Target, a 4-fold beta flower domain-containing protein from Clostridium: MALVLDPLYDKNANFVGWLEDRSYVFDRNLKWVAYIFNNYVWAVKTQKWIGELRGTNLLDRDGKIVAWSTSGPVIGTLNPMEEPLNVGLPLMPAPPLIEGIPLNPGFAPEPIGEWSTLSFNQWLNQR

Starting antibody Fv, with the heavy chain (HC) and light chain (LC) each numbered sequentially: VH: QVQLVQSGAEVKKPGASVKVSCKAFGYHFTGSSIHWVRQAPGQGLEWVGTISPLTGSTNYAQKFQGRVTMTRDTSISTAYMELSRLRSDDTAVYYCARFSAYENAFDIWGQGTMVTVSS VL: DIQMTQSPSSVSASVGDRVTIACRASESVGILLNWYQQRPGKAPQLLIYAASKLQSGVPSRFSGSGSGTDFTLTINSLQPEDFATYYCQQDWDDTYTFGGGTKLEIK

This is the structural model for those sequences.
């Protein structure tokens, strides 16, 4: 069974990475940068909660869209600013099991249908 | 068996270019980025840059911007690094290495390619 | 670029000794620090990733610790095959900086 891999784009339709099987986020260089549990997203770099996955949309802590995918609808009434370039699908190895369950923040803001002011990299680097 | 096999040693004159190859075996070539790291004789390791085999996207260390070009040919699972306008301080062993998708580390290294730049 | 400083630059030790090697980053790298072993004339090999996780096939006498800016590689009960140079490398940003190396020599 093939893993589901969704390309991710920022608000300007720049390719920024991959969402794998609703569990892993990779940057465009296939570096593992975030992981997802119960739709909450944690950065690998900081080990901090940074937002939420809704469908194939990655949200910041305020419920604003940081990244979207051509594999699903963008939340709300937002339209992408430009048509994204197609990228090929990488052949990824099976992901490892996530060690331990991250602390649930107990908070999931309602998506508000706005683009985040954070770039993809700023979002991953939040403290 | 997973491995990276590099092209043979090169001797070049200052001002010339060199192109080193790195062929991947035993894993899906497009599933991991390929990085290049060099080591001058008696010195430590120095990162040169990276290429995504899937997209061809590259990122180079600032020191090599304008002199290095990284490419790949996915049909033969091979990455290339070309360094131009060689000078004597480019003499080094050049390694390719796979960046592990989940460990975020260089888990497989090529055997290295010695590039000697001398008049 | 994040600078990685290793100490000592070299160390001599006997088989059976416990050896520690330090690595300091010029700014916090969280736990995103890797250790490599390079035997003479060979390519580097991954020992430890994410500061403390042992790569598959690496003997349990190797261990890593630390977070932020200060990291340690420890070799318990040194063996003759541990004669090598050891490098730390940060994975925090896209510069992938290596430490200067620590050469371990057997007395």
């Amino acid at each position: 069974m093939a893993l589901v891999l969704d390309p991710l784009y920022d608000k300007n339709a720049n390719f920024v990475g991959w969402l794998e099987d609703r569990s892993y986020v990779f940057d465009r260089n296939l570096k593992w940068v975030a992981y997802i549990f119960n739709n909450y997203v944690w950065a690998v770099k900081t080990q901090k909660w940074i937002g939420e996955l809704r469908g194939t949309n990655l949200l910041d802590r305020d419920g604003k869209i940081v990244a979207w995918s051509t594999s699903g609808p963008v939340i709300g009434t937002l339209n992408p600013m430009e048509e994204p370039l197609n990228v090929g699908l990488p052949l990824m190895p099976a992901p490892p099991l996530i060690e331990g369950i991250p602390l649930n923040p107990g908070f999931a803001p309602e998506p508000i249908g706005e683009w985040s002011t954070l770039s993809f990299n700023q979002w991953l680097n939040q403290r | 068996q997973v491995q990276l096999v590099q092209s043979g040693a090169e001797v070049k004159k200052p001002g010339a270019s060199v192109k080193v190859s790195c062929k991947a075996f035993g894993y899906h070539f497009t599933g991991s980025s390929i990085h290049w790291v060099r080591q001058a004789p008696g010195q430590g390791l120095e990162w040169v840059g990276t290429i995504s085999p899937l997209t061809g996207s590259t990122n180079y260390a600032q020191k090599f911007q304008g002199r290095v070009t990284m490419t790949r040919d996915t049909s033969i699972s091979t990455a290339y690094m070309e360094l131009s306008r060689l000078r004597s301080d480019d003499t080094a062993v050049y390694y390719c290495a796979r960046f592990s998708a989940y460990e975020n580390a260089f888990d497989i290294w090529g055997q290295g390619t010695m590039v000697t730049v001398s008049s | 670029d994040i600078q990685m400083t290793q100490s000592p630059s070299s160390v001599s030790a006997s088989v059976g000794d416990r050896v520690t090697i330090a690595c300091r980053a010029s700014e916090s790298v969280g736990i995103l620090l890797n250790w490599y072993q390079q035997r003479p004339g060979k390519a580097p090999q991954l020992l430890i990733y994410a500061a403390s996780k042992l790569q598959s096939g690496v003997p349990s006498r190797f261990s890593g610790s630390g977070s932020g800016t200060d990291f340690t590689l420890t070799i318990n009960s040194l063996q003759p095959e541990d004669f090598a140079t050891y490098y730390c490398q940060q994975d925090w940003d896209d510069t992938y900086t290596f430490g200067g190396g620590t050469k371990l020599e057997i007395k």

All structures and outcomes here were computed, by predicting each complex and scoring its interface, and none was measured.

## Step 1: HC H28->M and A101->S

HC H28, in CDR-H1, lay against target L91, while HC A101, in CDR-H3, only grazed target F26, L30, W32 and M92. With methionine and serine in their places, the variant ranked worse than the start and was dropped. Its binding mode was uncertain, and the effects of the two edits could not be separated.

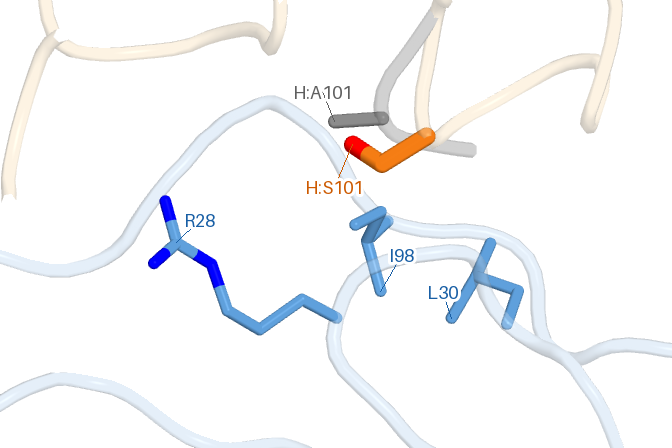
HC A101->S, with the old binder laid onto the new pose, showing the old side chain in gray, the new one in orange and target R28, L30 and I98 in blue. Only one of the repeated predictions is pictured each time, with dashes for its possible hydrogen bonds; the text goes by what most predictions agree on, which may be fewer bonds.

## Step 2: HC N104->E

HC N104, in CDR-H3, rested on target W32 and hydrogen-bonded to its backbone. Glutamate lowered the predicted affinity, so asparagine stayed. No reliable pose emerged, but an acid may be a poor substitute for a neutral amide beside an aromatic ring and backbone atoms.

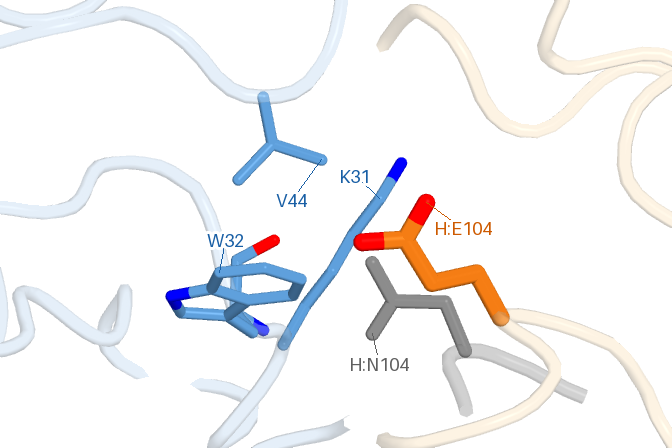
HC N104->E beside target K31, W32 and V44.

## Step 3: HC S32->A and S57->D

Both serines made only faint contact, HC S32 in CDR-H1 with target L30 and HC S57 in CDR-H2 with target N29. The modelled interface improved, and both edits were carried forward. HC A32 still just brushed target L30, whereas HC D57 formed a salt bridge with target R28. That charge pair is a plausible explanation, although neither edit was tested alone.

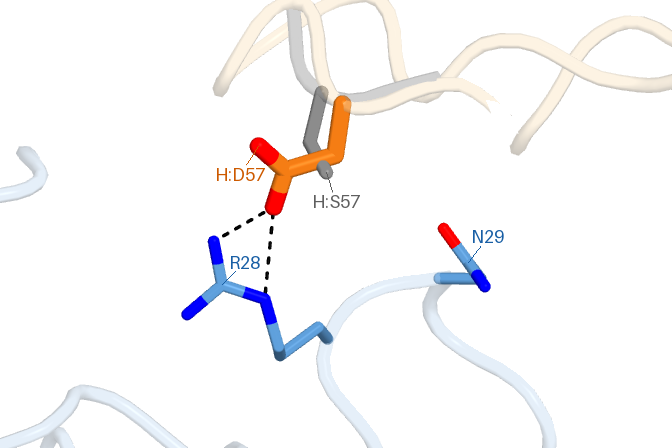
HC S57->D with target R28 and N29.

## Step 4: HC N104->K

A long, positive lysine replaced the asparagine that bonded to the backbone of target W32. The variant was far inferior by the score to the best design so far and was set aside. It could not be placed with confidence. Together with the glutamate result, this suggested that the site accepts neither sign of charge, and nearby target K31 may have made a positive one especially costly.

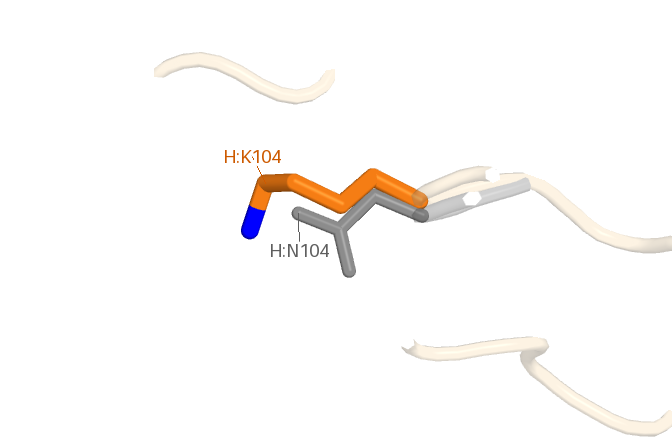
HC N104->K, with the old binder laid onto the new pose and no target residue close enough to draw.

## Step 5: HC Y102->F

HC Y102, in CDR-H3, nestled against target Y24, F26 and the proline-rich stretch P93 to P96, and hydrogen-bonded to the backbone of target P93. Phenylalanine removed only the hydroxyl, yet predicted affinity was far lower, and tyrosine was kept. The new contacts could not be trusted. The hydroxyl probably provides a polar anchor that the ring alone lacks.

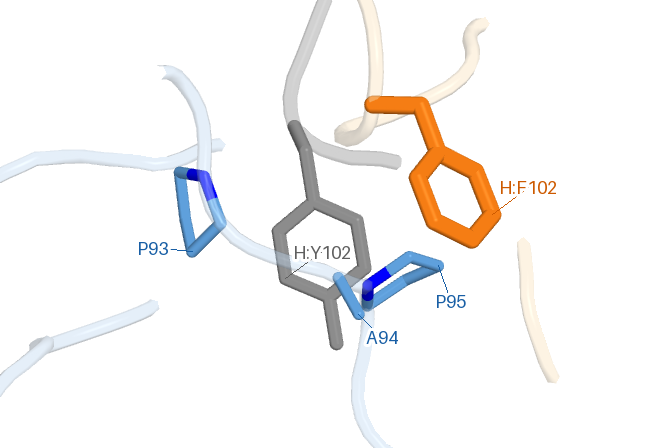
HC Y102->F near target P93, A94 and P95, with the old binder superposed on the new pose.

## Step 6: HC Y102->D

The same tyrosine, seated among the target's aromatic rings and prolines, became aspartate. This ranked far worse and was discarded, with no dependable pose to inspect. A short, charged side chain presumably could not cover that largely nonpolar surface and would be costly to strip of water.

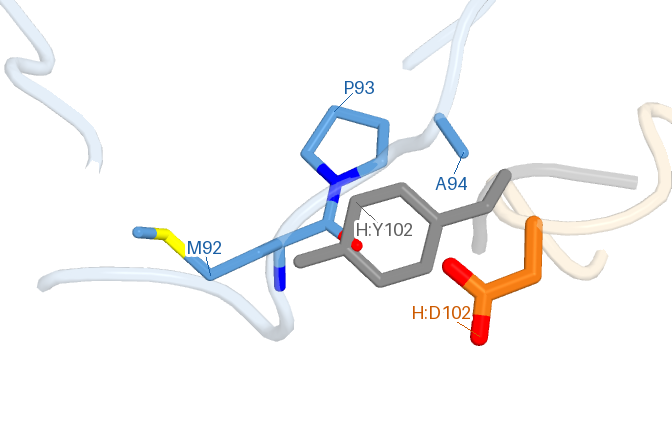
HC Y102->D near target M92, P93 and A94, with the old binder laid onto the new pose.

## Step 7: HC D57->W and Y102->V

Tryptophan replaced the aspartate paired with target R28, and valine replaced the tyrosine lying on target Y24, F26 and P93 to P96. The modelled interface deteriorated sharply, and neither edit was retained. The binding geometry was unresolved. Tryptophan cannot form the salt bridge and valine has neither ring nor hydroxyl, so both may have contributed.

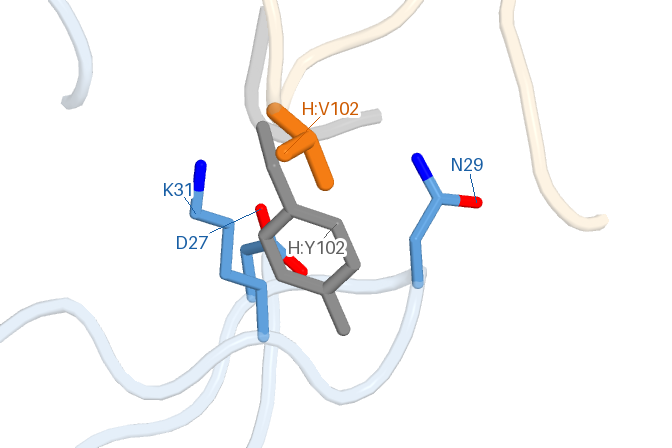
HC Y102->V near target D27, N29 and K31, with the old binder overlaid on the new pose.

## Step 8: LC Y96->I

LC Y96, in CDR-L3, made only glancing contact with target K31. Isoleucine proved far inferior by the score, leaving the best design so far unchanged. The pose was uncertain, and so slight an original contact did not explain the loss. The tyrosine may support the neighbouring loops or the pairing of the two chains.

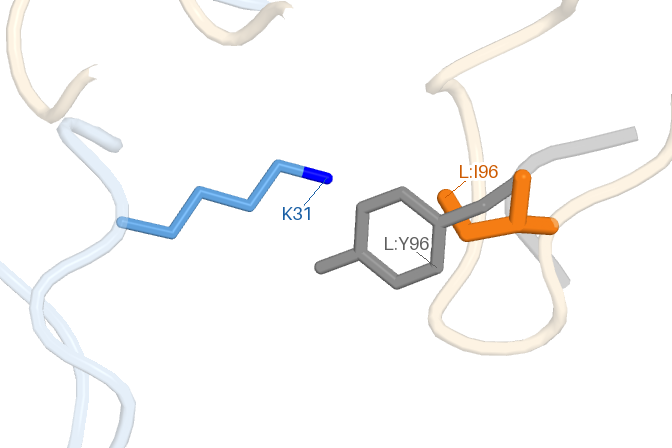
LC Y96->I beside target K31.

## Step 9: HC L54->I

HC L54, in CDR-H2, sat against target W18 and the target loop residues G88, L89 and P90. Predicted affinity was higher with isoleucine, and the edit joined the best design so far. The new side chain touched the same residues, so the contacts alone did not account for the gain. Branching closer to the backbone may have fitted this hydrophobic patch more snugly.

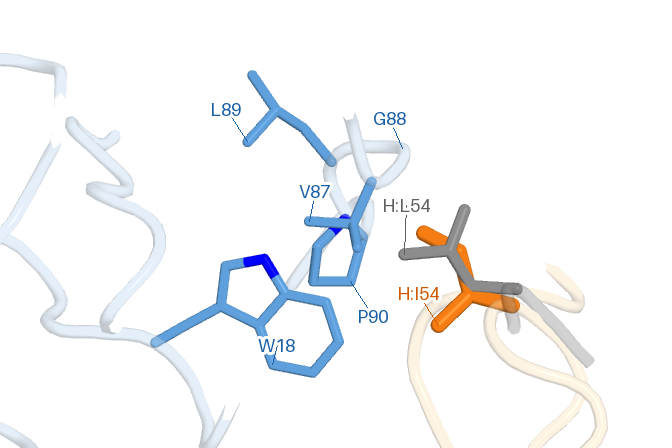
HC L54->I with target W18, V87, G88, L89 and P90.

## Step 10: HC H28->I

The histidine resting on target L91 was changed again, this time alone and to isoleucine. The design ranked far worse, so histidine remained. No trustworthy pose was obtained. Both variants with a nonpolar replacement here had fallen behind, which hinted that the flat ring or polarity of histidine mattered even opposite a leucine.

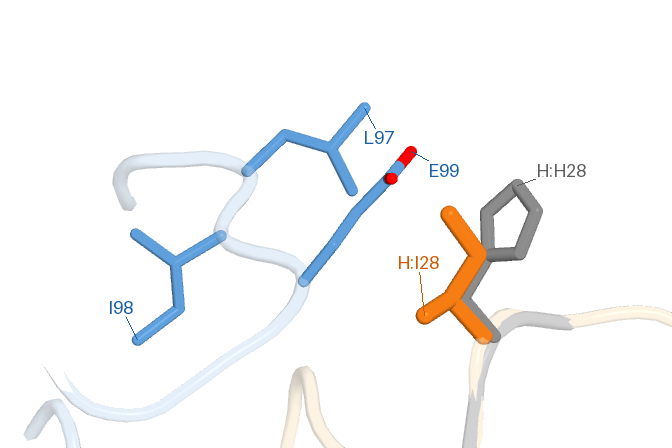
HC H28->I near target L97, I98 and E99, with the old binder superposed on the new pose.

## Step 11: HC A101->L

HC A101, whose light contacts at the start were with target F26, L30, W32 and M92, was enlarged to leucine. Predicted affinity fell steeply, and the edit was rejected. The model gave no firm placement for the binder. Although these neighbours are hydrophobic, there was probably too little room among them for leucine.

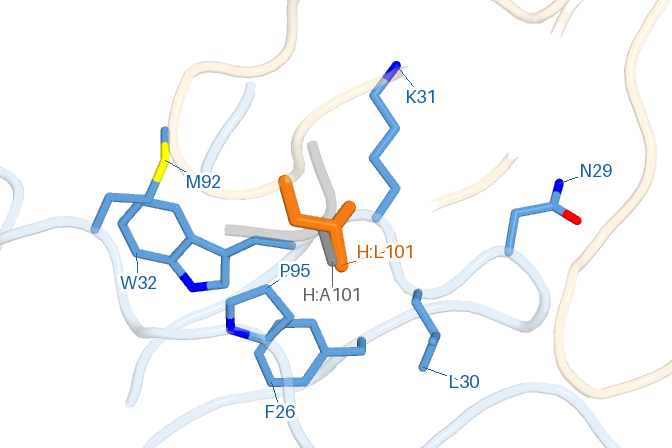
HC A101->L among target F26, N29, L30, K31, W32, M92 and P95.

## Step 12: HC S52->V

HC S52, in CDR-H2, hydrogen-bonded to the backbone of target R28. With valine, the modelled interface improved greatly, making this the best design so far. HC V52 gave up the hydrogen bond and pressed against target N29 and L30. Elsewhere, HC T55 gained contact with target W18, while HC T30 met target P90 and hydrogen-bonded to the backbone of target L91. A small nonpolar group apparently let CDR-H1 and CDR-H2 both settle more closely onto the target.

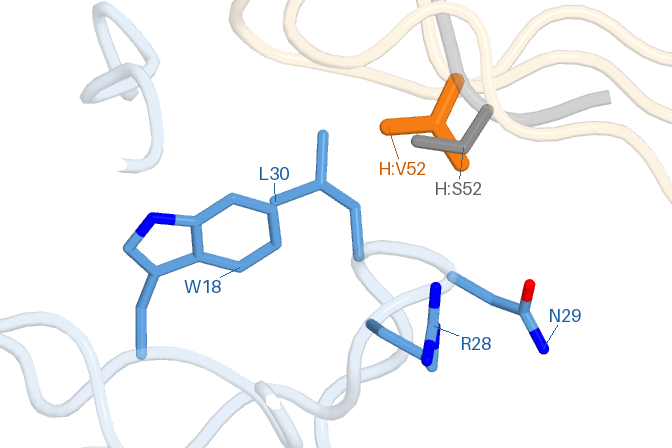
HC S52->V with target W18, R28, N29 and L30.

## Step 13: HC N104->I

The asparagine that touched and hydrogen-bonded to target W32 became a nonpolar isoleucine. The ranking was essentially unchanged, and the edit was not adopted. HC I104 leaned on target K31 instead, and HC A101 gained a backbone-to-backbone hydrogen bond with target W32, while LC D91 lost its salt bridge to target K31. These changes may have cancelled out. The result also suggested that glutamate and lysine had suffered more from their charge than from the loss of asparagine.

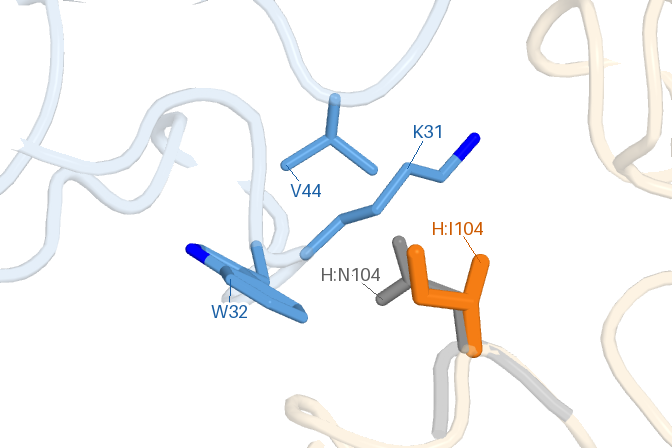
HC N104->I beside target K31, W32 and V44.

## Step 14: HC I54->L and A101->P

HC I54, on target W18 and G88 to P90, returned to leucine, and HC A101, by now lying against target F26, became proline. The pair was inferior by the score and was not kept. Leucine held the same partners and proline reached target F26, M92 and P93, but HC T30 lost its contact with target P90 and its hydrogen bond to target L91. Step 9 suggested that leucine explained at least part of the decline, while the effect of proline alone remained unknown.

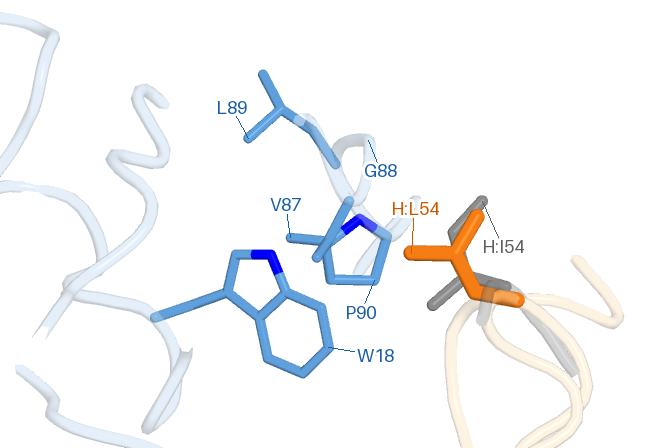
HC I54->L with target W18, V87, G88, L89 and P90.

## The best design and what the target favors

The design from step 12 was the best overall. It carried HC S32->A, S52->V, L54->I and S57->D, ranked far better than the start and had a confidently predicted interface.

Final sequence: VH: QVQLVQSGAEVKKPGASVKVSCKAFGYHFTGASIHWVRQAPGQGLEWVGTIVPITGDTNYAQKFQGRVTMTRDTSISTAYMELSRLRSDDTAVYYCARFSAYENAFDIWGQGTMVTVSS VL: DIQMTQSPSSVSASVGDRVTIACRASESVGILLNWYQQRPGKAPQLLIYAASKLQSGVPSRFSGSGSGTDFTLTINSLQPEDFATYYCQQDWDDTYTFGGGTKLEIK

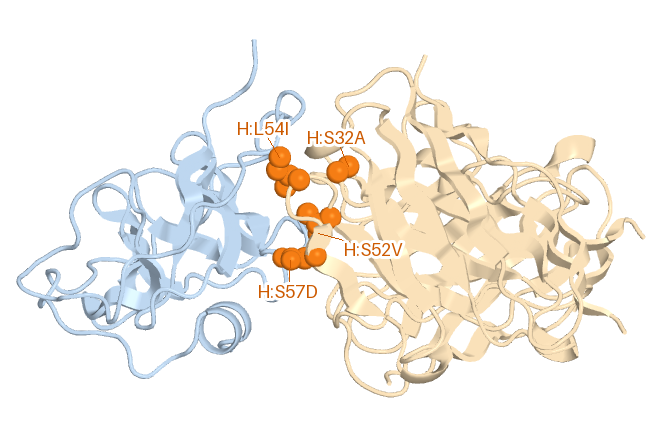
The whole final complex, with the target in pale blue, the binder in pale orange and the side chains that differ from the start as orange spheres.

The predictions favor tyrosine at HC 102, with both ring and hydroxyl. In the final model it covered target Y24, F26 and P93 to P96, and hydrogen-bonded to target E20 and the backbone of target P93. In CDR-H2 they favor compact, beta-branched hydrophobic residues: valine at HC 52 against target N29 and L30, and isoleucine at HC 54 against target W18 and G88 to P90. Aspartate at HC 57 appears to suit target R28, though it arrived together with HC A32.

Around these positions, HC H28 and T30 held the target loop at P90 and L91. HC F99 lay on target K31, which also formed salt bridges with LC D91 and D94, and LC L32 and W92 met target K45. Of this group, only HC H28 was varied.

The predictions also favor keeping histidine at HC 28, a small alanine at HC 101, an uncharged residue at HC 104 and tyrosine at LC 96. They weigh against trimming HC Y102, adding bulk at HC 101, placing either charge at HC 104, or assuming that a residue with little target contact is free to change.